The target is an NlpC/P60 domain-containing protein from Micrococcaceae, and the sequence shown may be a single domain of it. Its site combines helical, strand and loop residues, and the binder is a 124-residue nanobody (VHH).

Target sequence: MLAAAYGQLGMTQDCTVLVERALGAAGKPVGDLGPRQFLNHGTVVGDPQPGDMVVQSGHVGIYAGNGQVISSGMNGANQTVVHPLSWLTATGGVTFVRA

Starting nanobody: EVQLVESGGGLVQPGGSLRLSCAASGRTSSLYAAGWYRQAPGKGRELVAGIVLRDGSAGYADSVKGRFTISRDNAKNTLYLQMNSLRPEDTAVYYCAFASRRREGRYFSYYIYWGQGTLVTVSS

Predicted complex (target, then binder):
């Protein structure tokens, strides 16, 4: 999960494509999913670890540890970037899911 | 559109201080979060500090905790980074970033606006 997400830094893609590719690289191929559907592709956890999915109703990313998240769909260039987890939690609740 | 103008970089001796500024203009009403990144030669761009604009909640990379302080002035749409006790390993191009969000159908569109970068050199 995490290594695949770091390998996608700089790619232009929507947020679900980043996580779909990371799941595929981890041997868990999925189809075209909406953000909330990732809740069904692992176990909900309370204490996130690097590689866990960070799920919102309108966004999904991959937890990088140390309060950081890897996300795509960050417009301006629609790039895959590392950003603070607080950039997501400031907008609404998040759910951590371990694939 | 959002435009970012950075300032405050330069050459400083180890142990010295610098204050970076980043002024945002244009369609700033949707900006809700901001951060400072840096990129040293031959390395990837790393997150240094982030802040939520509404409540001032801030977080820092472990390498800068206790030395750097991120802050903002919402009335001026300006982001700051106070860098104290500077070390040679802090040498990098520093970038400010602002984030906005819009709801578009079933998902959010997150926008990150980047500054041009300002060079900080810490050397004897």

Every structure and every statement about binding here comes from computation, not measurement. Numbering runs sequentially along each chain, without an antibody scheme.

Initially, binder Y32, A33, A99 and I112 surround the target's helical W87, while CDR3 also reaches target G58, M74, N75 and T91. Framework residues Y37 and L47 meet the target strand at V82 to P84. Each candidate carries replacements in the binder and is compared with the incumbent, the best design so far.

## Candidate 1

V52I, in CDR2, weakens predicted binding. The valine packs against target S86 and A90, whereas the isoleucine variant cannot be placed with confidence. One extra carbon may be more than this spot beside the helix accommodates.

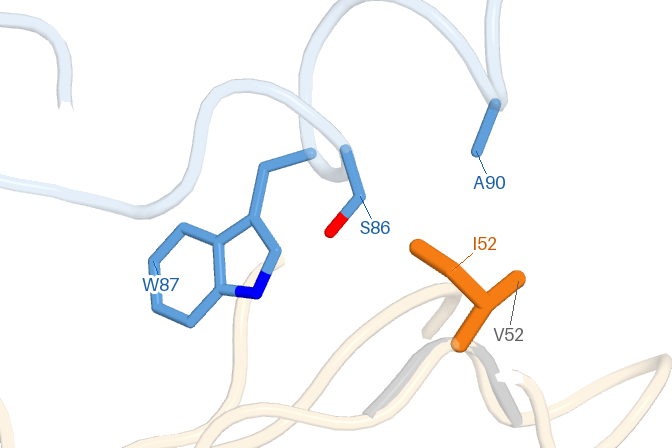
V52I overlaid on the earlier pose near target S86, W87 and A90, with the old side chain gray, the new one orange and target residues blue. Here and below, any dashes link polar atoms that lie close in one sampled model; only those that persist from model to model count as bonds in the text.

## Candidate 2

With Y110F, in CDR3, predicted affinity is essentially unchanged, and the incumbent stays. Phenylalanine loses the hydrogen bonds to target Q56 and T91 and the packing on L88, but retains packing on H59 and M74 and the backbone bond to N75. The ring apparently matters more than its hydroxyl.

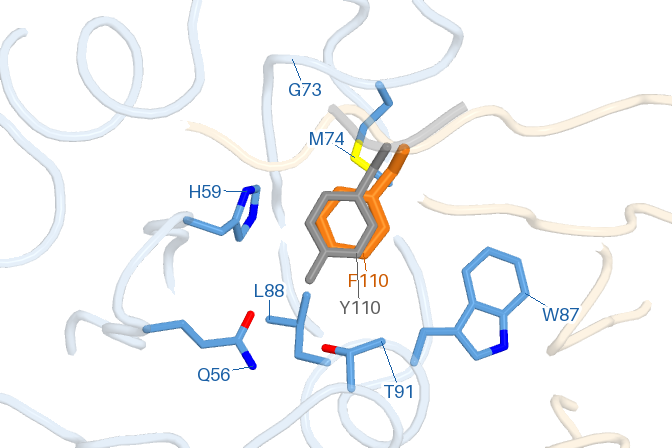
Y110F with target Q56, H59, M74, L88 and T91.

## Candidate 3

Y111H, in CDR3, strengthens predicted binding and becomes the incumbent. Tyrosine rests on target N75, and histidine touches G76 as well, while binder F108 gains contact with target Q56. A more polar side chain may suit this loop.

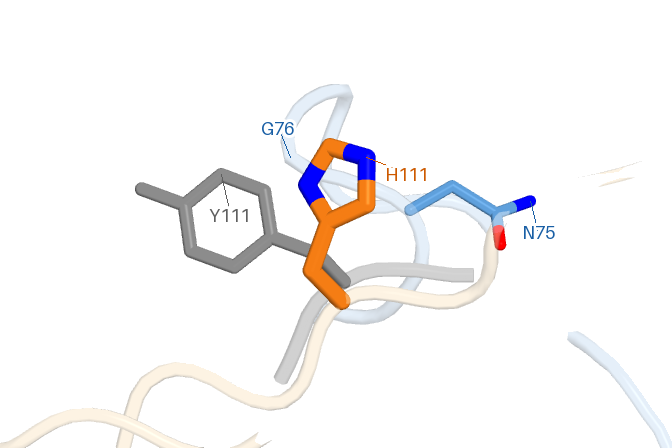
Y111H beside target N75 and G76.

## Candidate 4

E104S/H111R raises predicted affinity, and both CDR3 replacements are carried forward. Neither residue at binder position 104 contacts the target steadily, and arginine keeps target N75 but loses G76. The pair makes the binder more positive, but the contacts do not explain the gain, and neither replacement can be credited alone.

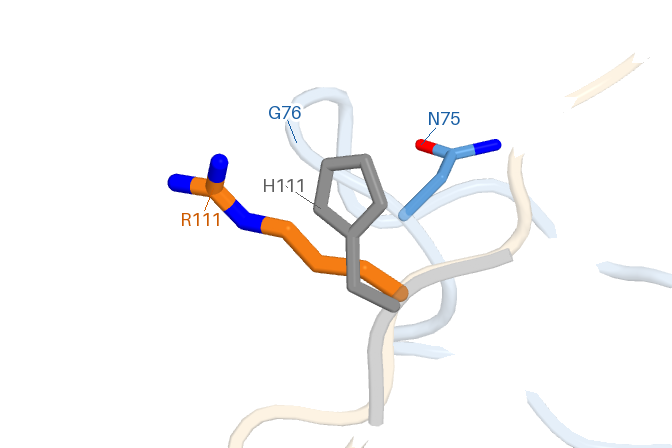
H111R beside target N75 and G76.

## Candidate 5

R111Y restores the original residue, and predicted binding is weaker. Tyrosine touches target N75 and G76, while arginine touches only N75, so wider contact is not what decides this position. With binder S104 held constant, arginine is preferred and stays, possibly for its polarity or charge.

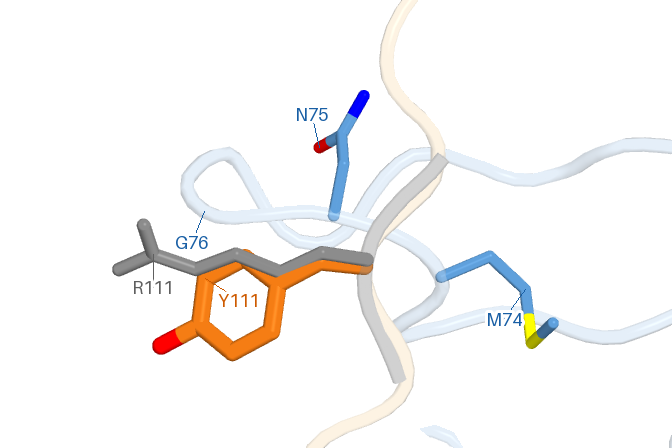
R111Y with target M74, N75 and G76.

## Candidate 6

For F108V, in CDR3, predicted affinity is lower. Valine preserves the packing and backbone hydrogen bond with target G58 but no longer reaches Q56. Binder R101 also loses its bond to the backbone of target T91, suggesting that the ring helps position the surrounding loop.

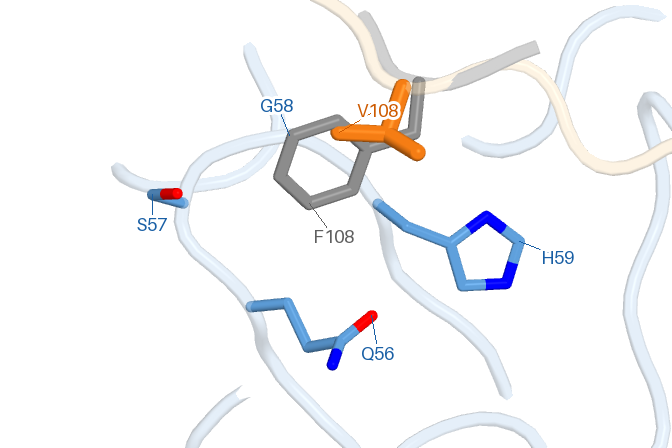
F108V against target Q56, S57, G58 and H59.

## Candidate 7

Y32G/R106G makes predicted binding much weaker, leaving the model unsure where the nanobody sits. In CDR1, Y32 bonds to the backbone of target W87 and packs on W87, A90 and T91; in CDR3, R106 only grazes the target. Removal of the tyrosine is the likelier cause, although the pair does not isolate it.

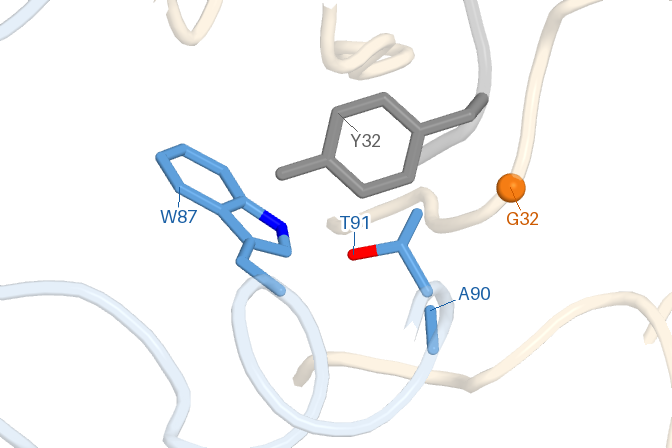
Y32G near target W87, A90 and T91.

## Candidate 8

Predicted affinity is far lower with Y110K, and no reliable complex emerges. Lysine replaces a ring that packs on target H59, M74 and L88. A flexible, charged chain is probably a poor substitute among these largely nonpolar contacts.

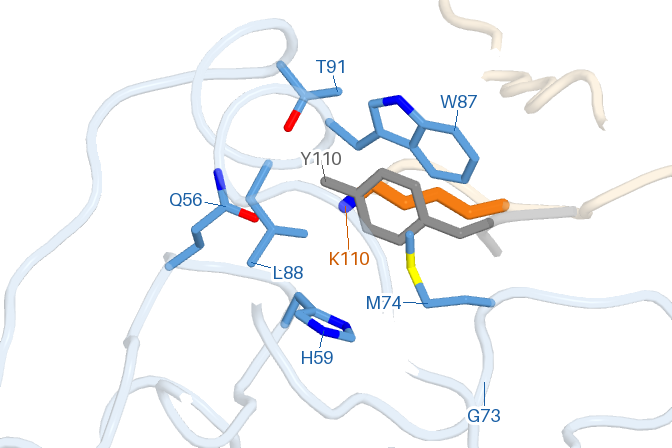
Y110K with target Q56, H59, M74, L88 and T91.

## Candidate 9

A34V/G35S, in CDR1, greatly weakens predicted binding. Serine forms a hydrogen bond to target W87, which the glycine only brushes, but position 34 loses its backbone bond to that residue. Binder A33 leaves target W87, I112 leaves M74, and Y37 loses its bond to V82. New bonds from binder R54 and I112 to target A90 and N75 do not compensate. Added bulk at either position may shift the interface.

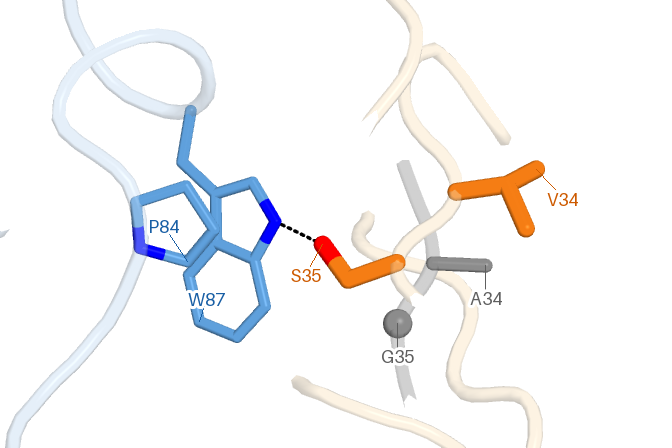
A34V/G35S near target P84 and W87.

## Candidate 10

Y110I lowers predicted affinity. Isoleucine packs on target M74 and W87 and keeps the backbone bond to N75, but gives up H59, L88 and the bonds to Q56 and T91. Binder R101 also loses a bond to target T91. Since phenylalanine is tolerated, the position seems to need a flat ring as well as hydrophobicity.

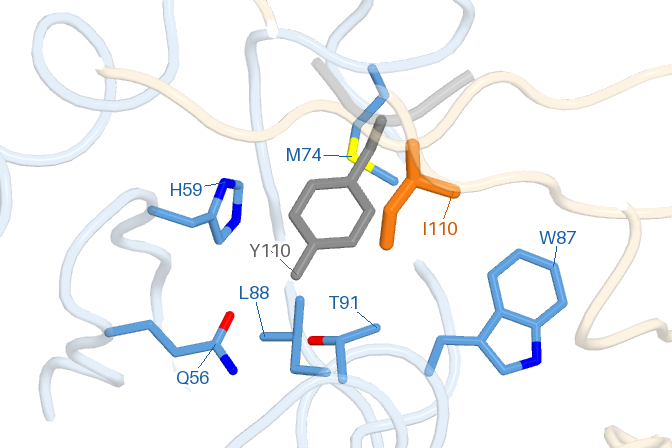
Y110I among target H59, M74, W87 and L88.

## Candidate 11

With I112K, in CDR3, predicted binding is far weaker and the placement becomes uncertain. Isoleucine lies against target M74 and W87, two hydrophobic side chains that would offer little compensation for burying a charge.

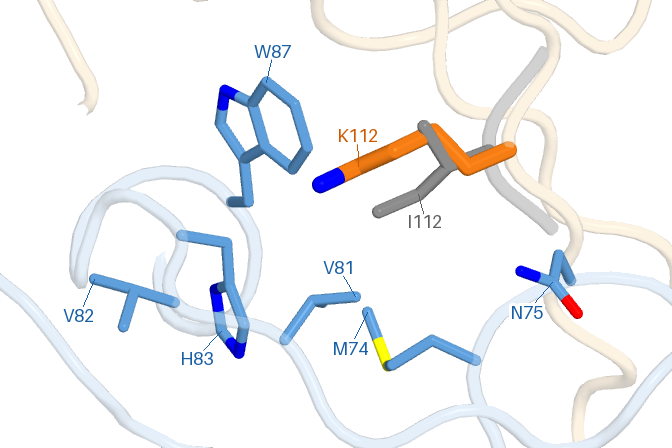
I112K overlaid on the earlier pose near target M74, H83 and W87.

## Candidate 12

G50R, in CDR2, sharply lowers predicted affinity, and the model finds no dependable binding mode. The glycine makes marginal contact with target P84, so there is probably too little room for a long, charged side chain.

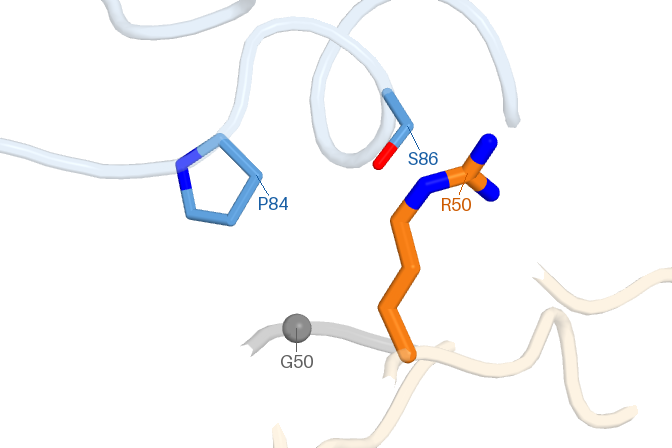
G50R near target P84 and S86.

## Candidate 13

Y32F gives weaker predicted binding. The ring still packs on target W87 and T91, but the hydrogen bond to the W87 backbone and the contact with A90 disappear. Unlike the hydroxyl of binder Y110, this one appears to contribute, perhaps by fastening the ring to the helix.

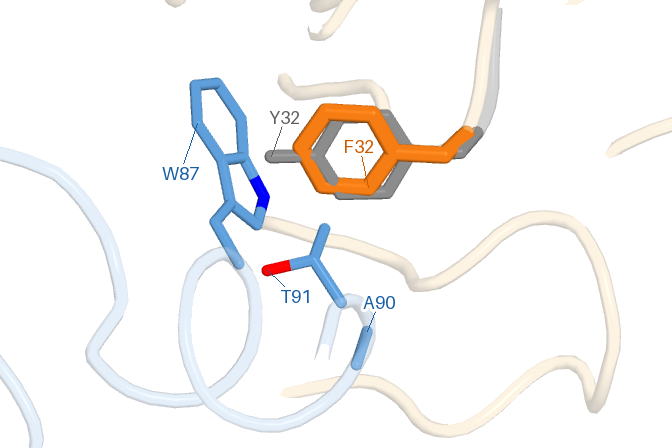
Y32F against target W87, A90 and T91.

## Candidate 14

For Y32L/G35L, predicted affinity is much lower, with no trustworthy arrangement of the chains. One replacement removes the ring and hydroxyl that engage target W87, and the other adds bulk next to it. Either could be responsible.

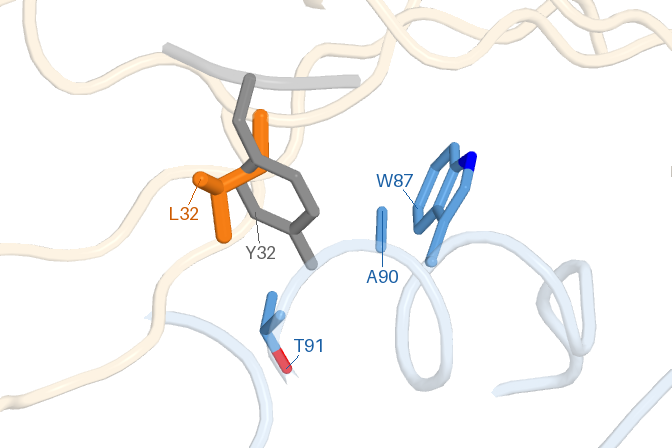
Y32L overlaid on the earlier pose near target W87, A90 and T91.

## Candidate 15

V52S leaves predicted binding much weaker and the binder's position unresolved. The incumbent's valine packs on target A90, a nonpolar contact that serine is poorly suited to make. As isoleucine also fares worse, both size and hydrophobicity seem to matter.

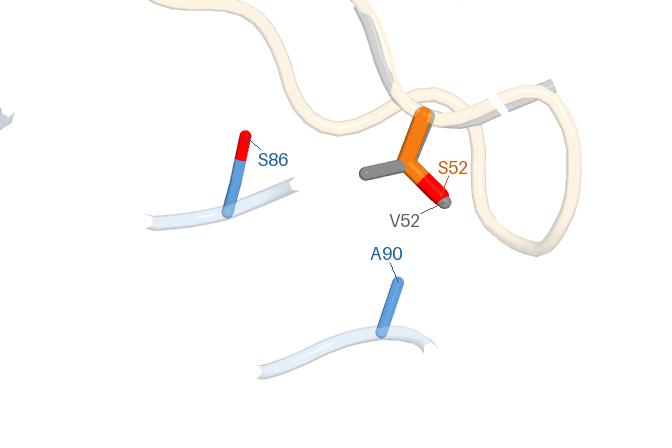
V52S overlaid on the earlier pose near target S86 and A90.

## Candidate 16

F108L reduces predicted affinity. Leucine only skims target G58, losing the backbone bond there and the packing on Q56. Binder R101 loses both bonds to target T91, although binder I112 gains a backbone bond to target M74. Together with valine, this suggests that a broad ring covers the site better than a branched chain.

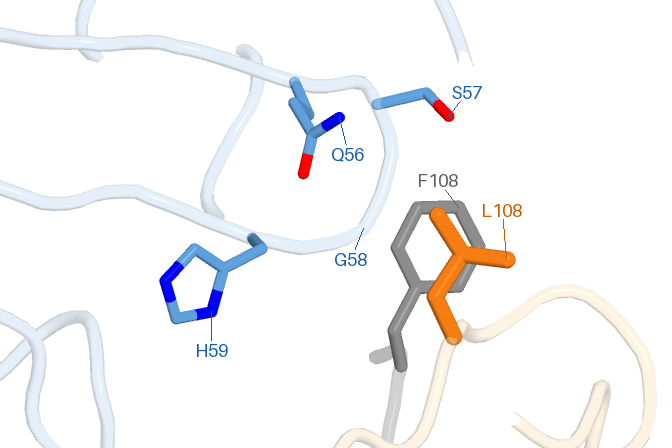
F108L against target Q56, S57, G58 and H59.

## Candidate 17

With R101F, in CDR3, predicted binding is stronger, and the candidate becomes the incumbent. Phenylalanine packs on target T91 without arginine's two hydrogen bonds to it. Binder F108 gains target S57, and binder I112 forms a backbone bond to target M74. Nonpolar cover of the threonine may be worth more than those bonds, which compete with water.

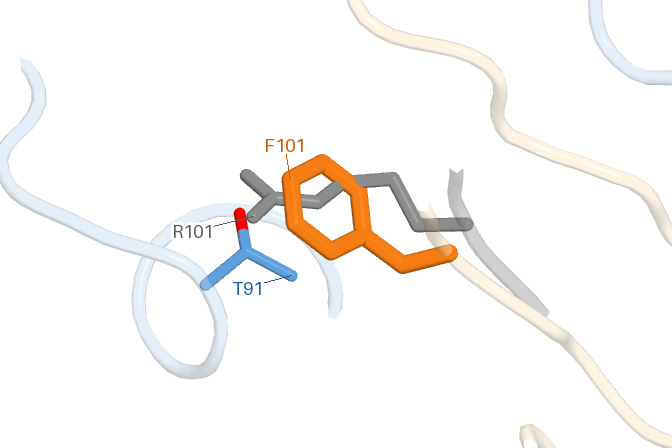
R101F beside target T91.

## Candidate 18

Y107L, in CDR3, gives higher predicted affinity and is carried forward. Tyrosine packs on target C15 and P35, while leucine has no persistent contact. Binder R111 gains target G76, and binder R106 packs on target R36 despite their like charges. Binder F108 loses target S57 and its backbone bond to G58. The loop appears to resettle, but these contacts do not clearly explain the gain.

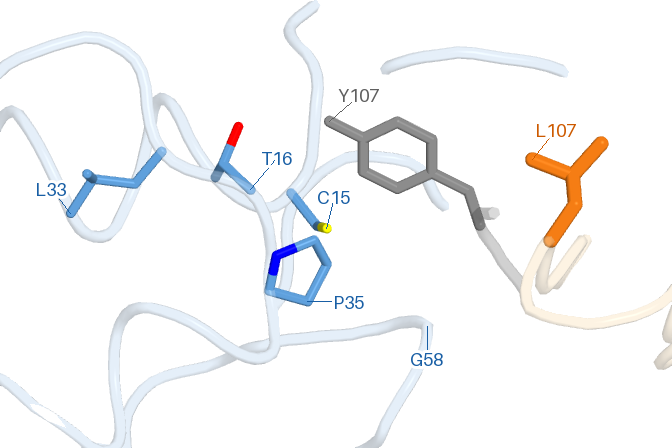
Y107L near target C15, T16, L33, P35 and G58.

## Candidate 19

G35F makes predicted binding far weaker, and the complex cannot be modelled confidently. The glycine sits just within reach of target W87, where a ring would probably clash. This single replacement supports crowding as an explanation for the two earlier pairs that enlarge binder position 35.

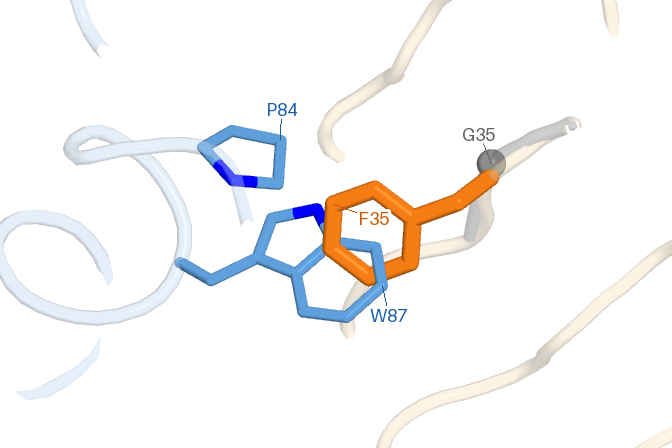
G35F overlaid on the earlier pose near target P84 and W87.

## Final design

The best design is candidate 18, which carries R101F/E104S/Y107L/Y111R relative to the start. Its predicted binding is far stronger than the starting nanobody's, and its interface is modelled with confidence.

Final nanobody: EVQLVESGGGLVQPGGSLRLSCAASGRTSSLYAAGWYRQAPGKGRELVAGIVLRDGSAGYADSVKGRFTISRDNAKNTLYLQMNSLRPEDTAVYYCAFASFRRSGRLFSYRIYWGQGTLVTVSS

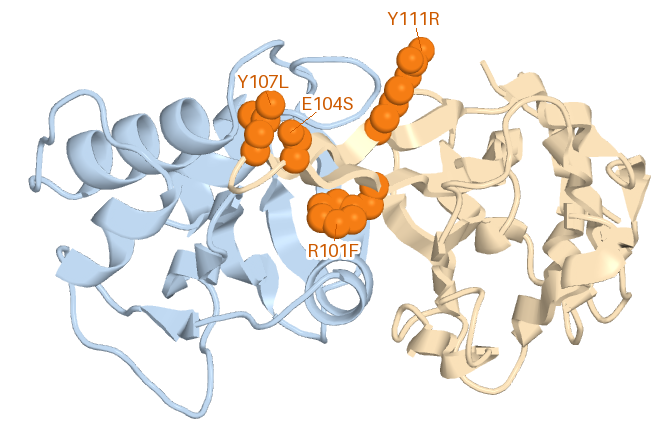
The final complex, with the target pale blue, the binder pale orange and side chains that differ from the start as orange spheres.

The predictions favor a close, largely nonpolar fit around target W87, M74 and T91. On the binder, this means tyrosine with its hydroxyl at 32, valine at 52, phenylalanine at 101 and 108, tyrosine or phenylalanine at 110, and isoleucine rather than lysine at 112. Binder A33, Y37, L47 and A99 also contribute contacts, but their alternatives are untested. Arginine or histidine is preferred to tyrosine at binder position 111, beside target N75, and leucine to tyrosine at 107.

The predictions disfavor bulk in place of binder G35 or G50, lysine in the hydrophobic contacts at 110 and 112, and loss of the rings at 108 and 110. Preserving the fit around the target's tryptophan appears more valuable than accumulating hydrogen bonds.